Nanobody variants against a glycerol acyltransferase

Target, a glycerol acyltransferase from Nevskiaceae: MDREDRIAIGAHVPRRQRPLLRRLGRAVLRSFGWRLQVTVPDVPKLVVIAAPHTSNWDFVFGMAAVLALDLDVHWLGKHTLFRGIWGRPLRALGGIAVDRQAAGGVVRQSSDAFVAHEQLIIALAPEGTRSRVARWKRGFYHIATAADVPVLVAYIDYRTRTVGANLLVWPTGDWDRDMRPVFAFYDGVTPKRPADFATEPPLPAPSRATATARR

Starting nanobody, numbered sequentially along the chain: QVQLQESGGGLVQPGGSLRLSCAASGFTSGNVFLNWVRQAPGEGREWVSSIHVARGLTYYADSVKGRFTIARDNVKNTLYLLMDSLKSDDTAVYYCARSLFWTPDRVDEFDSWGQGTQVTVSS

Computed backbone of the complex, before any changes:
Amino acid sequence: MDREDRIAIGAHVPRRQRPLLRRLGRAVLRSFGWRLQVTVPDVPKLVVIAAPHTSNWDFVFGMAAVLALDLDVHWLGKHTLFRGIWGRPLRALGGIAVDRQAAGGVVRQSSDAFVAHEQLIIALAPEGTRSRVARWKRGFYHIATAADVPVLVAYIDYRTRTVGANLLVWPTGDWDRDMRPVFAFYDGVTPKRPADFATEPPLPAPSRATATARR
Amino acid sequence: QVQLQESGGGLVQPGGSLRLSCAASGFTSGNVFLNWVRQAPGEGREWVSSIHVARGLTYYADSVKGRFTIARDNVKNTLYLLMDSLKSDDTAVYYCARSLFWTPDRVDEFDSWGQGTQVTVSS
Repeated sequence: MDREDRIAIGAHVPRRQRPLLRRLGRAVLRSFGWRLQVTVPDVPKLVVIAAPHTSNWDFVFGMAAVLALDLDVHWLGKHTLFRGIWGRPLRALGGIAVDRQAAGGVVRQSSDAFVAHEQLIIALAPEGTRSRVARWKRGFYHIATAADVPVLVAYIDYRTRTVGANLLVWPTGDWDRDMRPVFAFYDGVTPKRPADFATEPPLPAPSRATATARR
Repeated sequence: QVQLQESGGGLVQPGGSLRLSCAASGFTSGNVFLNWVRQAPGEGREWVSSIHVARGLTYYADSVKGRFTIARDNVKNTLYLLMDSLKSDDTAVYYCARSLFWTPDRVDEFDSWGQGTQVTVSS
């Protein structure tokens, strides 16, 4: 049980180094009664998935958390979001415009970015929309696999008013095995609009004829 | 199939040192984590330290950082926990565990566990 913030971030995790923005993020979270439960292991490059993502308030609290933690997060957004008056502020907050229909695709662009930088956090929502979907989009997994970086599992829980991250997976190429603990974790998180959030069903354990592990 | 066996526990005075060993049988290489987890009497399991086998990256709980060192001998397939500056608070059963993911607070979900070795720090 933890009644206050819990924050532990590895030394090589990229930092924004913006003290005023850090204070702003903390002020937003405090004003709405939100707390942080964030542990990021000491890795310089990672993909962050953030779920559930069922309302625009998810962006407010997620971004406030990123600023409050002083993290240098680059998040992927649909290119149309960056048109007009909002383009510059959103890019200043780390937003990267992507056109998922463009040649090369977001996976290649993100993988190239990981190659080009010694430290990098790329964040995205695996659902792809704020609505209930039958299956998660796998772009984040392909990005992490291609770049050979881990996936940090972040969450926004409205029941506890918590933005957190405390589970990390290195993709093996076996989506069902890698994502089983991730889906189990998210089943315990309360989104703002529960009817709009779903995880994929857990896959059955490997058959007993091919799985001999105890416990 | 992975089997884990801890050893090296015992009784030690405050400020003393111990080295715990975890012999692994079966496949423990690749993209997995090996973990030390402890459980004090009447308390839940507490994550202590982890190492990513393929990458050699190490992680420590704040309560043991600077005092404990996790290490692995790839030739002997043995995980170690070198414990220095022991305190009475370190008294617990220490478990070696394998996992496919890293976490500081969901350790009950790790998929392979040893039987544990008792460490007692008496004042």

All structures and binding outcomes here are computed predictions, not measurements.

1. The first candidate makes L34M and R55K in the starting design. Leu34 has no consistent target contact, while Arg55, in CDR2, forms a salt bridge with target Asp148 and rests against target Trp170. The pair is expected to help, and this candidate becomes the reference for further changes. Lys55 keeps both interactions and Met34 adds none, so the contacts do not explain the gain.

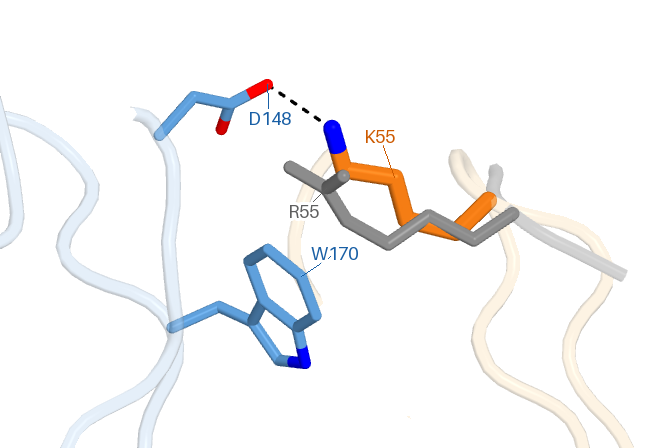
R55K beside target Asp148 and Trp170, with the old side chain gray, the new one orange and target residues blue. Only one of the repeated predictions is pictured each time, with dashes for its possible hydrogen bonds; the text counts only contacts that most of the models share.

2. N31V comes with D105E. Asn31, in CDR1, touches target Trp170 and hydrogen-bonds to the backbone of target Pro171; Asp105, in CDR3, forms a salt bridge with target Arg6 and a hydrogen bond with target Asn166. The predicted effect is strongly negative, and no reliable binding mode emerges. Valine's side chain cannot hydrogen-bond, and glutamate may overreach aspartate's partners, so either could be responsible.

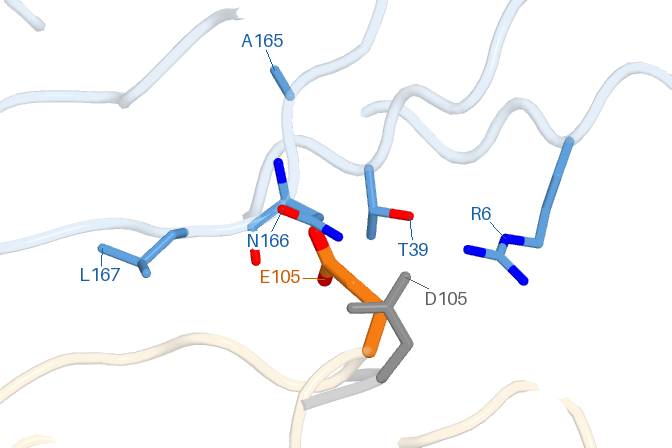
D105E laid onto the reference pose, near target Arg6, Thr39 and Asn166.

3. D108T replaces a CDR3 aspartate that has no lasting contact with the target. Predicted binding is essentially unchanged, and the reference stays. Thr108 finds no steady partner either, suggesting that this charge matters little.

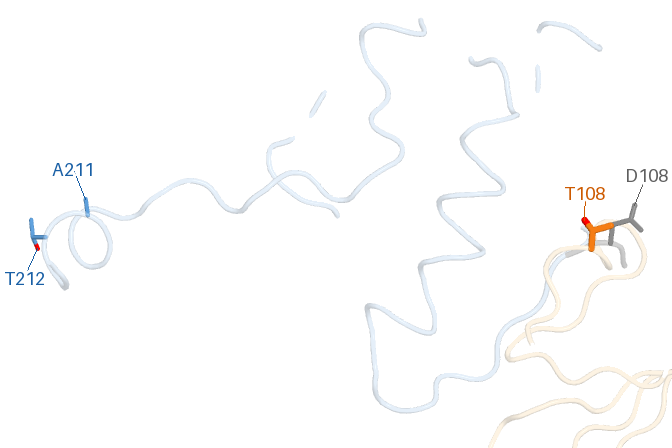
D108T with target Ala211 and Thr212.

4. This candidate combines K55R and F101W. Lys55 engages target Asp148 and Trp170, and Phe101, in CDR3, lies against target Leu167 and Pro181. The changes are predicted to destabilize the complex severely, leaving its geometry uncertain. Since the starting design accommodates Arg55, an oversized ring at 101 is the likelier cause, though it is not tested alone.

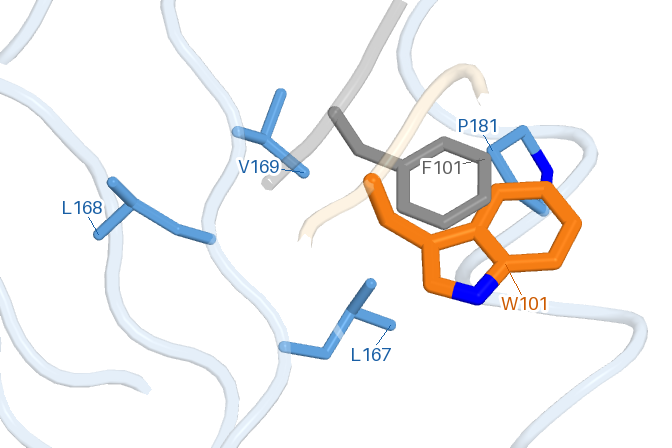
F101W among target Leu167, Leu168, Val169 and Pro181.

5. F33I is paired with T103F. Phe33, in CDR1, contacts target Trp170, and Thr103, in CDR3, hydrogen-bonds to the backbone of target Asn166. This is expected to be a much weaker binder, and it cannot be placed with confidence. Losing the ring at 33 may matter, as may trading a small polar side chain for a bulky one at 103.

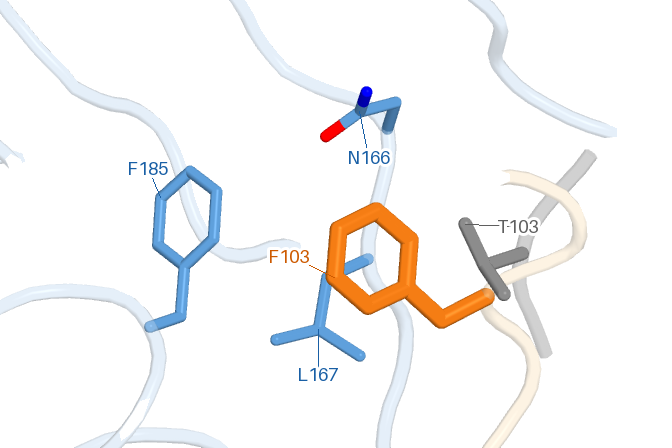
T103F near target Asn166, Leu167 and Phe185.

6. H52Y and K55R both alter CDR2, where His52 and Lys55 lean on target Trp170 and the lysine also pairs with target Asp148. Together they are expected to hurt badly, with no dependable model of the complex. Tyrosine may be too large for the histidine's space, although a contribution from arginine cannot be excluded.

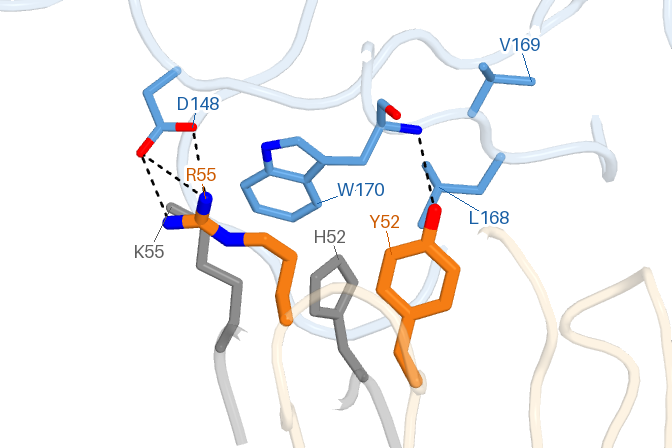
H52Y and K55R with target Asp148, Leu168 and Trp170.

7. N31V is now combined with D108L. Asn31 contacts target Trp170 and the Pro171 backbone, whereas Asp108 has no regular partner. The predicted effect is large and negative, and the binding mode is unresolved. Both candidates carrying Val31 fare poorly and position 108 tolerates threonine, which casts suspicion on valine without clearing leucine.

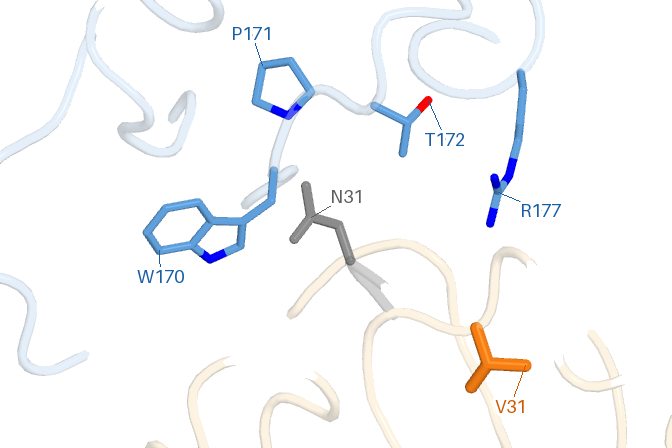
N31V laid onto the reference pose, near target Trp170, Pro171 and Thr172.

8. F33T accompanies L100F. Phe33 sits against target Trp170, and Leu100, in CDR3, against target Arg177. A far weaker binder is expected, with no trustworthy placement on the target. Threonine may leave a gap or phenylalanine may crowd its neighbors; the two effects cannot be separated.

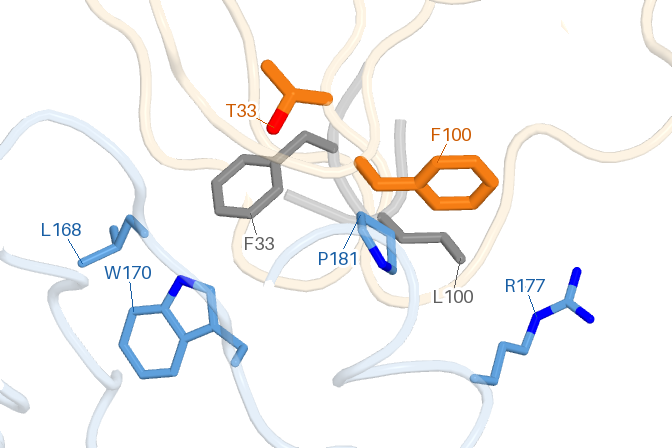
F33T and L100F with target Leu168, Trp170, Arg177 and Pro181.

9. F33G, on its own, removes the CDR1 ring that meets target Trp170. It is predicted to destabilize the complex greatly, and no convincing arrangement remains. All three replacements of Phe33 appear in poor candidates, and this one isolates the position. The ring probably supplies hydrophobic packing, supports the surrounding binder loops, or both.

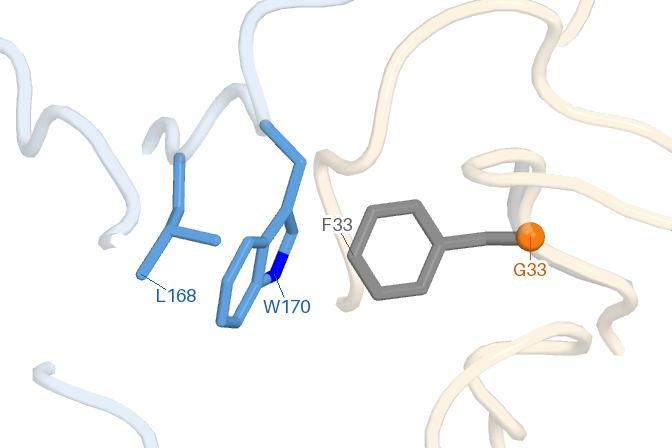
F33G laid onto the reference pose, beside target Leu168 and Trp170.

10. L100N puts a polar amide where leucine touches target Arg177. The predicted effect is about neutral, so the change is not kept. The nanobody shifts, Asn100 only grazes target Val169 and Arg177, and binder Asn31 gains contact with target Thr172. The leucine's contribution seems modest or easily offset.

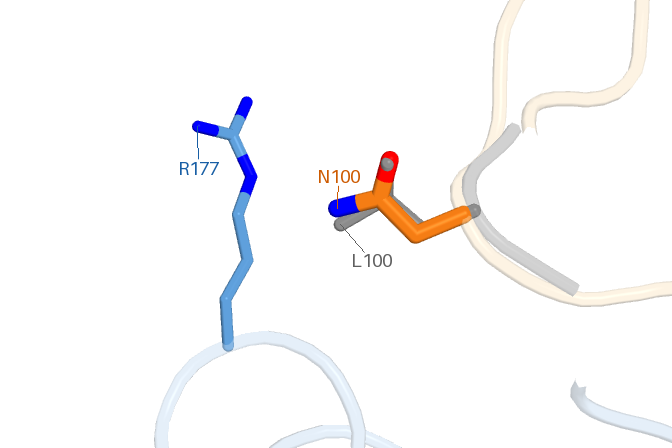
L100N beside target Arg177.

11. Y59G removes a CDR2 ring that covers Pro41 and Asp42 in a target loop. The change is expected to hurt considerably. Gly59 merely brushes Pro41, and the nanobody moves: its Trp47, Leu57 and Thr58 reach target Thr39, Val43 and Asp42, respectively, while its Asn31 and Phe33 leave target Trp170 and the bond to target Pro171 breaks. A large ring here may hold the binder's orientation.

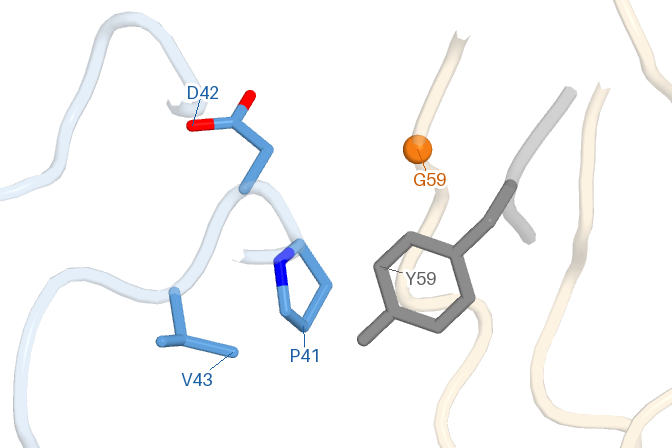
Y59G with target Pro41, Asp42 and Val43.

12. Y59W exchanges the same tyrosine, on target Pro41 and Asp42, for tryptophan. It is predicted to stabilize the complex, and the candidate becomes the reference. Trp59 retains both contacts, extends to target Val43 and hydrogen-bonds to the Asp42 backbone. The broader ring and its NH donor plausibly suit this loop. Binder Asn31 gains target Thr172, while Asn31 and Phe33 both lose target Trp170, so Phe33's value probably goes beyond that contact.

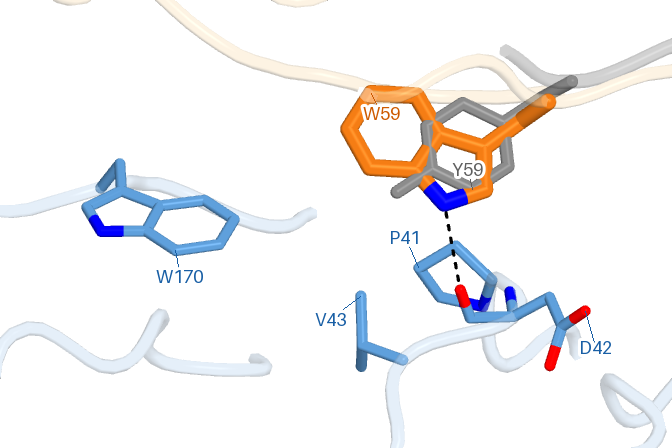
Y59W with target Pro41, Asp42, Val43 and Trp170.

13. S29F replaces a CDR1 serine with no persistent target contact. The candidate is expected to be a much weaker binder than the reference. Phe29 also lacks a partner, but the nanobody repositions, losing its Asn31 bond to target Pro171 and its Pro104 contact with target Asn166. The effect looks indirect, perhaps through a reshaped CDR1.

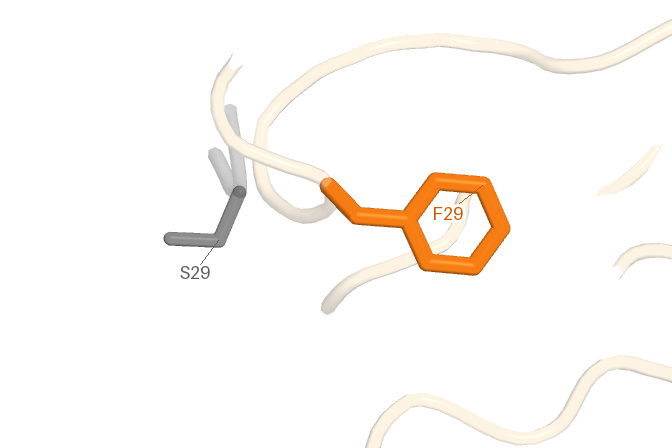
S29F, with the old binder laid onto the new pose and no target residue close enough to draw.

14. H52V is made alongside D105H. His52 rests on target Trp170, and Asp105 touches and hydrogen-bonds to target Asn166. The predicted effect is sharply negative, and the complex is too uncertain to show contacts. Valine lacks a flat ring and histidine lacks aspartate's charge and compactness, so either could contribute.

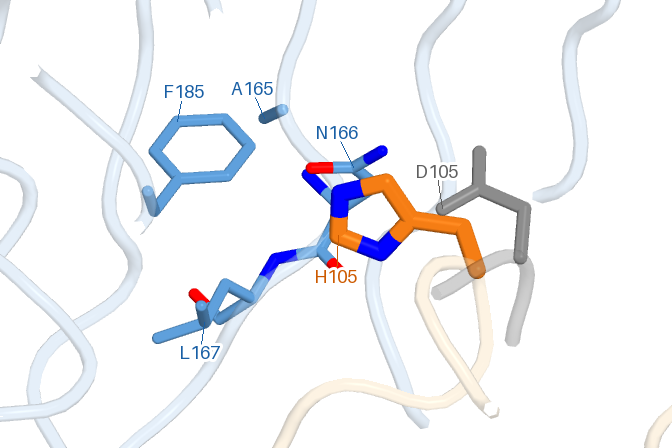
D105H laid onto the reference pose, near target Asn166, Leu167 and Phe185.

15. N31S is joined by R106W. Asn31 bonds to the backbone of target Pro171 and touches target Thr172; Arg106, in CDR3, lies on target Phe185. The pair is expected to help, and both changes are kept. Ser31 only skims target Trp170, Thr172 and Arg177, while Trp106 spreads over target Leu167, Ala184 and Phe185, and binder Phe33 gains target Leu168. Fuller coverage of a hydrophobic patch is a plausible reason, though neither change is isolated.

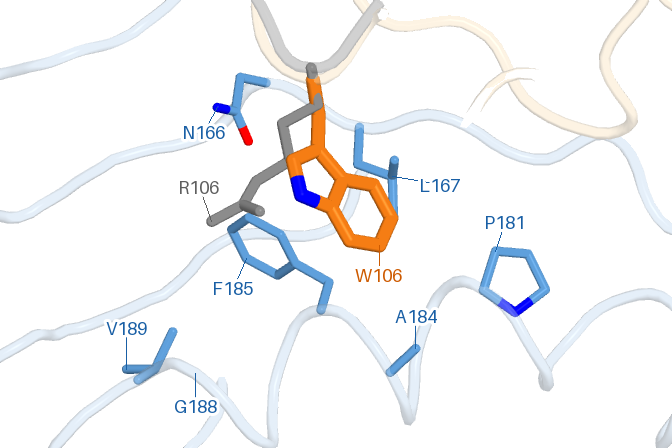
R106W with target Leu167, Pro181, Ala184 and Phe185.

Candidate 15 is the best overall and is expected to be a much stronger binder than the start, with a confidently modelled interface. It carries N31S, L34M, R55K, Y59W and R106W: QVQLQESGGGLVQPGGSLRLSCAASGFTSGSVFMNWVRQAPGEGREWVSSIHVAKGLTWYADSVKGRFTIARDNVKNTLYLLMDSLKSDDTAVYYCARSLFWTPDWVDEFDSWGQGTQVTVSS

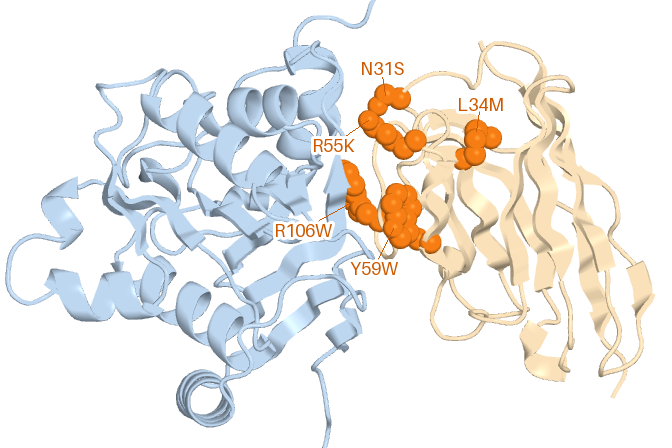
The final complex, with the target pale blue, the binder pale orange and side chains that differ from the start as orange spheres.

The predictions favor a CDR3 that lays aromatic side chains over the target strand around Leu167 and the neighboring helix. Binder Phe101 and Trp106 cover target Leu167, Pro181, Ala184 and Phe185 between them. Binder Trp102, never varied, contacts target Thr39 and Pro41 and pairs its backbone with target Leu168. Short polar residues appear to suit the positions in between, where binder Thr103 and Asp105 hydrogen-bond to target Asn166 and the aspartate also pairs with target Arg6.

Elsewhere in the binder, the predictions favor phenylalanine at 33, a large aromatic at 59, preferably tryptophan, and His52 with a positive side chain at 55 to meet target Trp170 and Asp148. Positions 100 and 108 tolerate asparagine and threonine, respectively. The clearest things to avoid are stripping the rings from 33 or 59 and placing phenylalanine at 29. Valine at 31, larger residues at 100, 101 or 103, and replacements at 52 or 105 also look unfavorable, but that evidence comes only from paired changes.